# A minibinder against a MarR regulator, side chain by side chain

The target is a MarR family transcriptional regulator from Kyrpidia.

Target sequence: MKQMEPDPAGLERFFEHLQAVNRYVRGGWFGEPRRQPTRVQWIILRKLQRTGGCSVGELAQRVDVGPSAMSQMLDRLERVGWLSREPDPRDARGRTVRLTPRGEEVVRAVEQEWIRRLAKPFARLESDEQKQLLALMDKLAQFVREEGR

Starting minibinder sequence: SPNYTPRTRRKLKYVNEAIDDSKEIIAALEKALRERGPDPKAEELLQRAKDELDYLYRKRGDVKRAND

Here is the predicted structure of the unmutated complex.
Amino acid sequence: MKQMEPDPAGLERFFEHLQAVNRYVRGGWFGEPRRQPTRVQWIILRKLQRTGGCSVGELAQRVDVGPSAMSQMLDRLERVGWLSREPDPRDARGRTVRLTPRGEEVVRAVEQEWIRRLAKPFARLESDEQKQLLALMDKLAQFVREEGR
Amino acid sequence: SPNYTPRTRRKLKYVNEAIDDSKEIIAALEKALRERGPDPKAEELLQRAKDELDYLYRKRGDVKRAND
């Protein structure tokens, strides 16, 4: 298998387009019926959705901030009702953070709205182009996961 | 003060809440960095939060101008 050195200008264009698509998808403040989380808040909410819950320490490690800053971020999210903190039954000094039902609805709604916003421009690609793009993105995502783990 | 439509008032409420949240996050990260010193991951998160705040200010202006 032969690996080709990528064109630096091509990688710059890829990155710029990825950012533009992401900005477009996130750029709709949906208005109703819900409030959209910030990017930092999204990192926290997505981690909780993926794991079903985790400790405050695990979250602090994920975003690489101190416990005080993490606690402040969690205070805001708990105040808006998207997560709750409860004593960890296996660690008397630990707290377990979980999404509330409202937090799960927010995560699901944001993801559905992102998909909805992408659908229109994505549909302008021909059917074979859509399939090819998805296949290439699957491969790239797998290679990225292999490098970061 | 401008006479905003009900839809525009709702959008402004939400974008203003996001602005407030971003300011609190930025303040918390800046405090953590002052107390603990340089930390590349916290600095990256701070820059992301600042970039988002700039975007939100622009979005708020767009919402006001549209007033639909």
């Amino acid at each position: 298998m032969k690996q080709m050195e990528p064109d630096p200008a091509g990688l710059e264009r890829f990155f710029e387009h990825l950012q533009a698509v992401n900005r477009y998808v996130r750029g709709g403040w949906f208005g109703e019926p819900r409030r959209q989380p910030t990017r930092v808040q999204w990192i926290i909410l997505r981690k909780l959705q993926r794991t079903g819950g985790c400790s405050v320490g695990e979250l602090a490690q994920r975003v690489d901030v101190g416990p005080s800053a993490m606690s402040q971020m969690l205070d805001r999210l708990e105040r808006v009702g998207w997560l709750s903190r409860e004593p960890d039954p296996r660690d008397a000094r630990g707290r377990t953070v979980r999404l509330t039902p409202r937090g799960e609805e927010v995560v699901r709604a944001v993801e559905q709205e992102w998909i909805r916003r992408l659908a229109k421009p994505f549909a302008r690609l021909e059917s074979d182009e859509q399939k090819q793009l998805l296949a290439l993105m699957d491969k790239l995502a797998q290679f990225v996961r292999e490098e970061g783990r | 003060s401008p006479n905003y439509t009900p839809r525009t008032r709702r959008k402004l409420k939400y974008v203003n809440e996001a602005i407030d949240d971003s300011k609190e996050i930025i303040a918390a990260l800046e405090k953590a960095l002052r107390e603990r010193g340089p930390d590349p991951k916290a600095e990256e998160l701070l820059q992301r939060a600042k970039d988002e705040l700039d975007y939100l200010y622009r979005k708020r202006g767009d919402v006001k101008r549209a007033n639909d």

Every structure and outcome here is computed: a prediction, not an assay, decides each comparison.

## Around the target's arginines

If we make Glu24→Tyr in the starting binder, our first baseline, do we lose affinity? Yes, predicted affinity falls. Glu24, on the binder's first helix, lies against the target's Arg76 and forms a salt bridge with it. With tyrosine there, the binder has no reliable placement on the target. Losing the charge pair is a plausible cause, and glutamate stays.

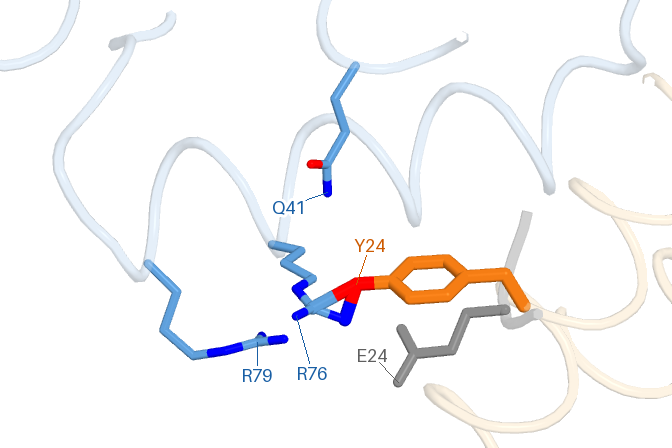
Glu24→Tyr, with the old side chain in gray, the new one in orange, and the target's Gln41, Arg76 and Arg79 in blue. Dashes in these pictures mark polar contacts in a single prediction; the text follows the consensus of the predictions, so the two can differ.

How does a design with Tyr14→Pro and Glu52→Leu fare against the baseline? It fares worse in the prediction. Tyr14, on the first helix, rests on the target's Arg34 and Arg35. Glu52, on the second, pairs with the target's Arg26, touches Thr38 and Arg39, and hydrogen-bonds to the Arg39 backbone. The new complex is too uncertain to read. Proline tends to break helices and leucine cannot form a salt bridge, so either mutation could be responsible.

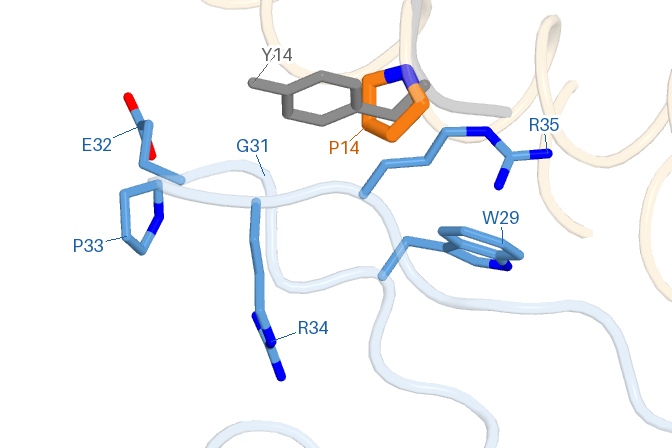
Tyr14→Pro, laid onto the earlier design's pose, near the target's Pro33, Arg34 and Arg35.

Would Asp21→Tyr make the binder better? Probably not; the modelled design looks worse. From the middle of the first helix, Asp21 forms salt bridges with the target's Arg35 and Arg76 and a hydrogen bond with its Gln41. The tyrosine design finds no convincing fit, suggesting that in this baseline the ring does not make up for those polar contacts.

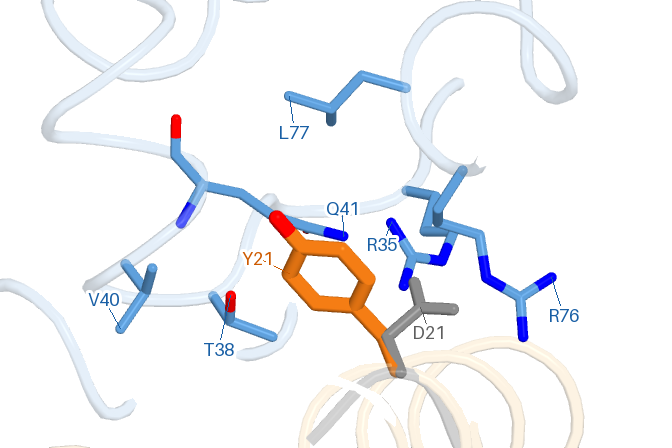
Asp21→Tyr, laid onto the earlier design's pose, among the target's Arg35, Gln41 and Arg76.

Would Asp21→His be a step backward? Yes, predicted binding worsens, and again the binder's position is uncertain. Histidine can form hydrogen bonds, but it offers no negative charge to the target's Arg35 and Arg76, which may be what this design misses.

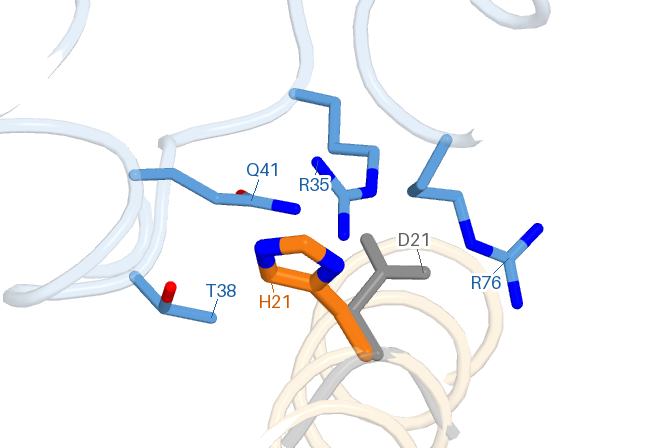
Asp21→His, laid onto the earlier design's pose, with the target's Arg35, Thr38, Gln41 and Arg76.

Is Glu24→Asp beneficial, detrimental or neutral? Detrimental, by the prediction, with no dependable complex to inspect. Aspartate keeps the charge but is one carbon shorter. Taken with the tyrosine result, this suggests that pairing with the target's Arg76 takes reach as well as charge. The starting design remains the baseline.

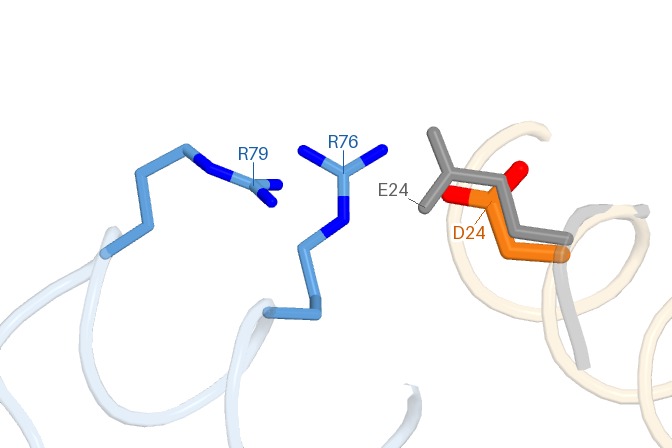
Glu24→Asp, laid onto the earlier design's pose, beside the target's Arg76 and Arg79.

## The loop and the helix leading into it

Does Asp39→Ser improve the binder's affinity? Yes, predicted affinity improves. Asp39 sits in the loop between the binder's helices, close to another negative charge, the target's Asp64. Serine hydrogen-bonds to that aspartate instead, and relief from repulsion likely explains the gain. Elsewhere, the binder's Lys41 gains a hydrogen bond to the backbone of the target's Gln61, while its Leu45 leaves the target's Val40. Ser39 joins the baseline.

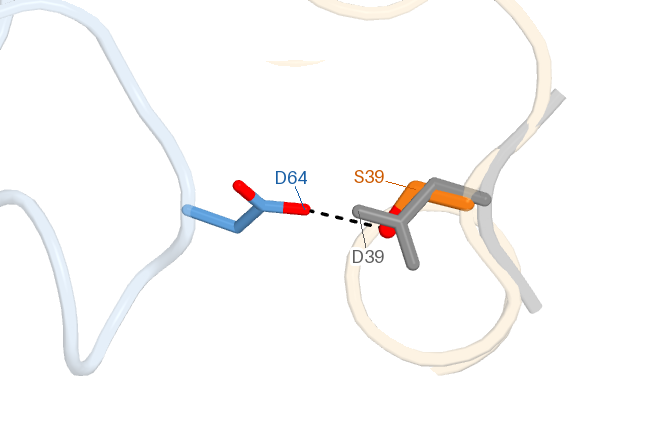
Asp39→Ser beside the target's Asp64, with the old binder laid onto the new pose.

If we make Ala28→Ile, do we lose affinity? No, the prediction shows a large gain. Alanine at this first-helix position touches only the target's Met73, whereas isoleucine reaches Ala69 and Gln72 as well. The larger, branched hydrophobic side chain seems to fill space that a methyl group leaves open. The binder's Lys41 loses its new hydrogen bond, but Ile28 is carried forward.

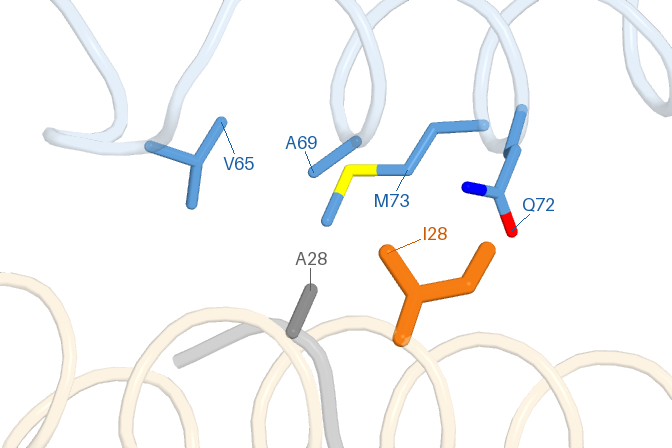
Ala28→Ile with the target's Val65, Ala69, Gln72 and Met73.

## Facing the target's loops

How does the combination of Tyr14→Ile and Ala42→Gly fare? It is predicted to fare worse. The binder's Tyr14 spans the target's Pro33, Arg34 and Arg35, and isoleucine keeps only the first two. On the second helix, Ala42 grazes the target's Val63 and Asp64, and glycine only Asp64. The binder's Glu24 also loses its salt bridge to the target's Arg76, and its Lys41 slips off the target's Val63. Reduced packing or a more flexible helix could be at fault, and neither mutation is kept.

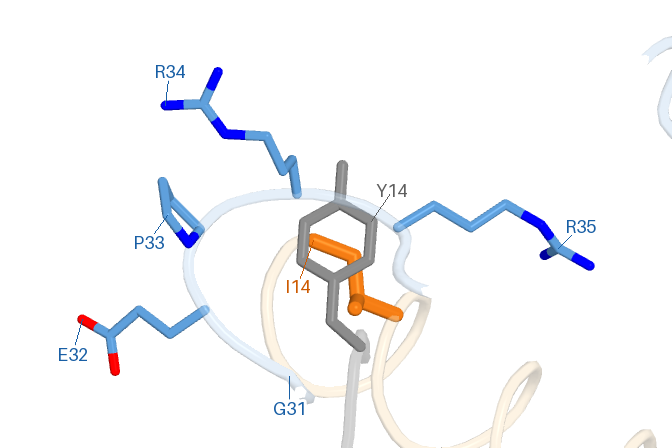
Tyr14→Ile along the target's stretch from Gly31 to Arg35.

Would Ala18→Gly make the binder better? Probably not; the prediction is about unchanged. Ala18, on the first helix, leans on the target's Trp29, while glycine just brushes Phe30 and Thr38. The methyl group apparently contributes little, and the baseline stands.

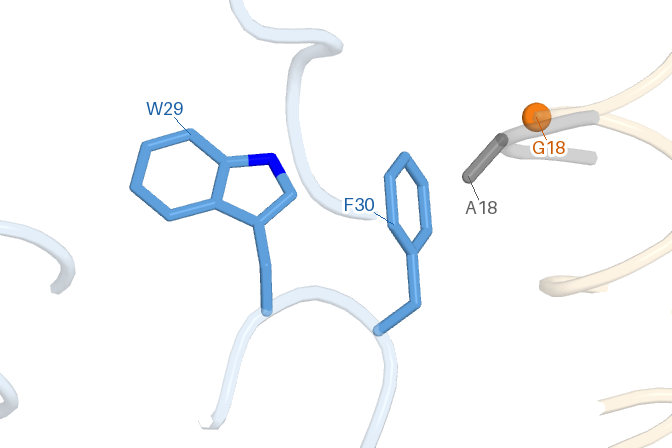
Ala18→Gly near the target's Trp29 and Phe30.

## From the target's Asp64 to Met73

Would Ile28→Met together with Arg36→Trp be a step backward? Yes, predicted binding becomes far worse. The baseline's Ile28 nestles against the target's Ala69, Gln72 and Met73, and its Arg36, at the end of the first helix, meets the target's Val65 and Gly66. The new design cannot be placed with confidence. Flexible methionine might fit less snugly, or tryptophan might be too bulky, but this design cannot separate the two.

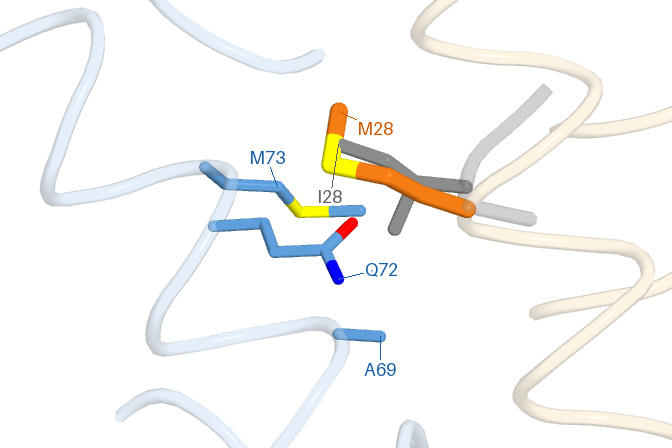
Ile28→Met with the target's Ala69, Gln72 and Met73.

Should we call Ser39→Asp beneficial, detrimental or neutral? Strongly detrimental in the prediction. The serine that hydrogen-bonds to the target's Asp64 gives way to the original acid, and no trustworthy complex emerges. Even with Ile28 in place, the binder seems unable to absorb the repulsion. Serine stays.

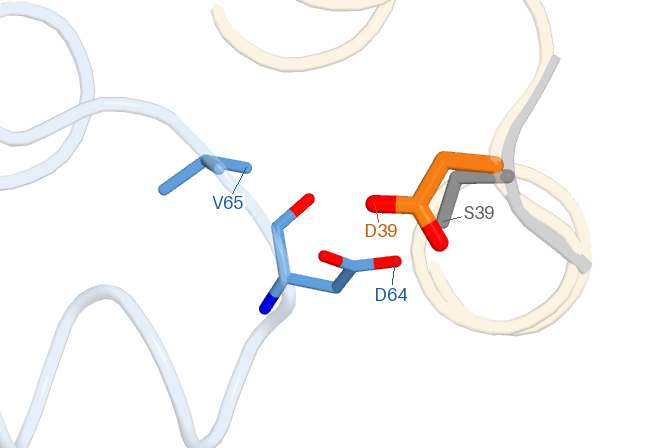
Ser39→Asp, laid onto the earlier design's pose, by the target's Asp64 and Val65.

## Along the first helix and into the loop

Do Ala18→Asn and Asp21→Tyr together improve affinity? Yes, computed affinity improves. Position 18 trades its contact with the target's Trp29 for one with Thr38 and a hydrogen bond to the Gln36 backbone. Position 21 gives up its salt bridges, but the tyrosine lies against the target's Gln41 and Arg76 and hydrogen-bonds to the Met73 backbone.

Other contacts shift too. The binder's Arg7 and Lys11 gain packing against the target's Pro33, while the binder's Glu17, Leu29 and Glu52 give up some contact. Tyr21 alone does worse in the starting design, so its effect appears to depend on context, whether that means Asn18 or the mutations already adopted. Both enter the baseline, and neither can take sole credit.

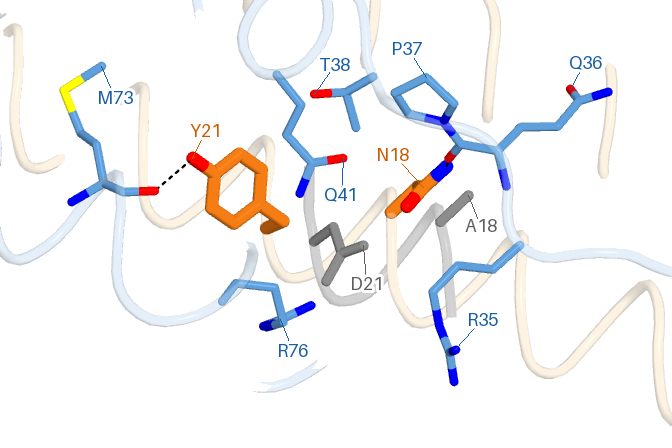
Asp21→Tyr and Ala18→Asn with the target's Gln36, Thr38, Gln41, Met73 and Arg76.

If we make Arg36→Ser, do we lose affinity? No, predicted affinity is about the same. In this baseline, Arg36 forms a salt bridge with the target's Asp64 and touches its Val65, whereas serine makes no lasting contact. An attractive-looking charge pair can apparently be dispensable. With nothing gained, arginine stays.

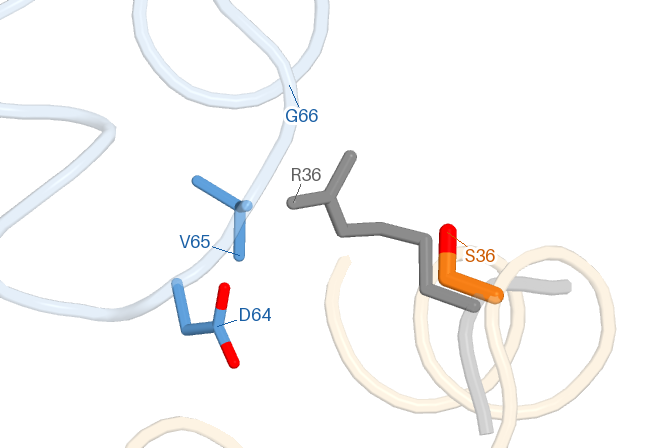
Arg36→Ser near the target's Asp64, Val65 and Gly66.

How does Ile28→Asn compare with the baseline? It fares far worse in the prediction. Isoleucine's fit against the target's Ala69, Gln72 and Met73 gives way to an uncertain complex. Asparagine is smaller and polar, so, like the alanine comparison, this points to a need for hydrophobic bulk.

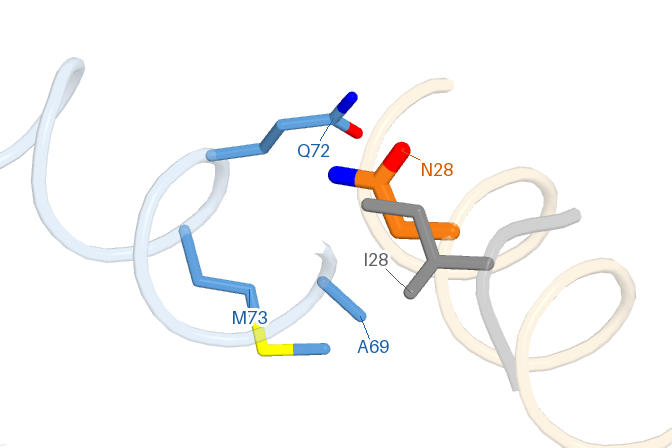
Ile28→Asn facing the target's Ala69, Gln72 and Met73.

Would Asn18→Leu make the binder better? Probably not; the modelled design looks far worse. Leucine cannot hydrogen-bond to the backbone of the target's Gln36, and it only skims that residue and Thr38. The binder's Arg7 and Arg10 also come away from the target's Pro33, and new contacts from the binder's Val15, Leu29 and Glu52 do not compensate. Asn18, which stays, likely anchors this stretch of helix through its amide.

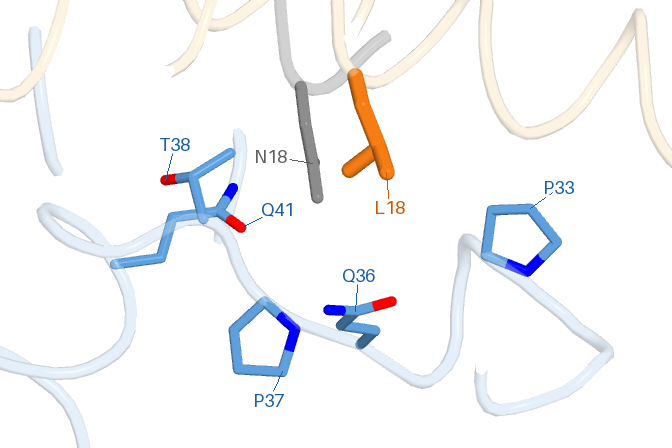
Asn18→Leu with the target's Pro33, Gln36, Pro37, Thr38 and Gln41.

Would Ser39→Arg be a step backward? No, the prediction is more like standing still. Arginine remains against the target's Asp64 without serine's hydrogen bond, and the binder's Arg36 gains a hydrogen bond to the Asp64 backbone. Since serine and arginine both serve, avoiding a negative charge seems to matter more than any particular bond. The baseline keeps serine.

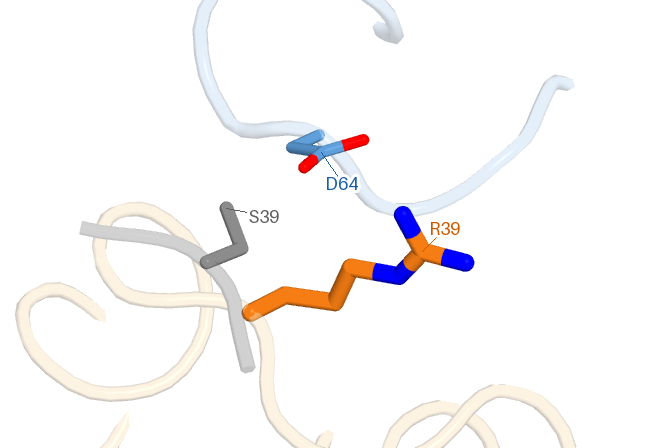
Ser39→Arg next to the target's Asp64.

Is Ile25→Trp beneficial, detrimental or neutral? It is predicted to be detrimental. Ile25, on the first helix, sits against the target's Val40 and Met73. Tryptophan keeps both, adds Gln41 and hydrogen-bonds to the Met73 backbone, and the binder's Leu29 and Glu52 gain contacts too. However, the binder's Tyr21 and Lys11 lose their packing against the target's Gln41 and Trp29, respectively, and its Glu17 loses a backbone hydrogen bond to the target's Arg76. The big ring may unsettle its neighbors, though the contacts alone do not clearly explain the drop. Isoleucine stays.

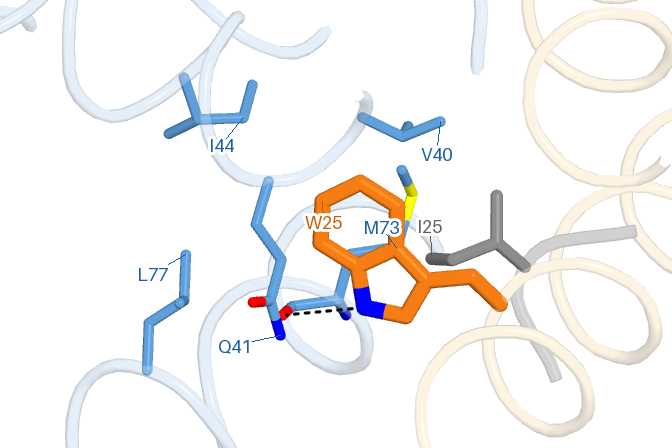
Ile25→Trp among the target's Val40, Gln41, Ile44, Met73 and Leu77.

## The whole interface

The best design carries Ala18→Asn, Asp21→Tyr, Ala28→Ile and Asp39→Ser. It is predicted to bind far better than the start, with a confidently modelled interface.

Final sequence: SPNYTPRTRRKLKYVNENIDYSKEIIAILEKALRERGPSPKAEELLQRAKDELDYLYRKRGDVKRAND

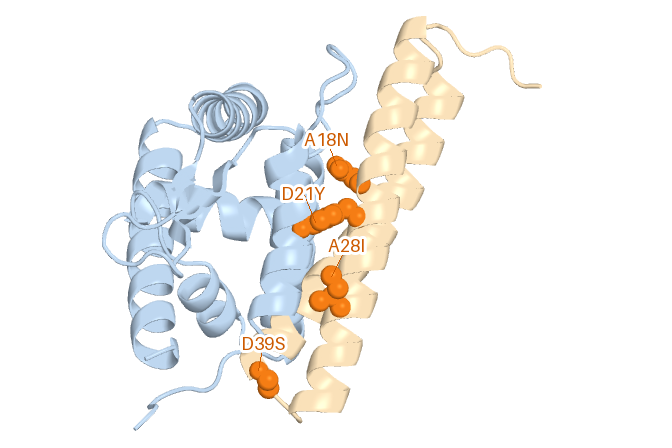
The final complex, with the target in pale blue, the binder in pale orange, and the side chains that differ from the start as orange spheres.

The predictions most clearly favor a branched hydrophobic side chain at binder position 28, where isoleucine covers the target's Ala69, Gln72 and Met73 and far outdoes alanine or asparagine. At position 39, facing the target's Asp64, they accept serine or arginine and disfavor aspartate. At position 18 they prefer asparagine, which can bond to the target's backbone, over leucine. They favor Tyr21 alongside Asn18, Ile28 and Ser39, but not on its own.

Elsewhere, the predictions favor isoleucine over bulky tryptophan at position 25 and, at least in the starting design, glutamate's charge and reach at position 24. Tyr14 and Glu52 look worth keeping against the target's arginines, although each is changed only alongside another mutation, while position 36 tolerates serine. Overall, they favor a binder that packs snugly around the target's Met73, offers a hydrogen bond to the backbone of its Gln36, and keeps negative charge away from its Asp64.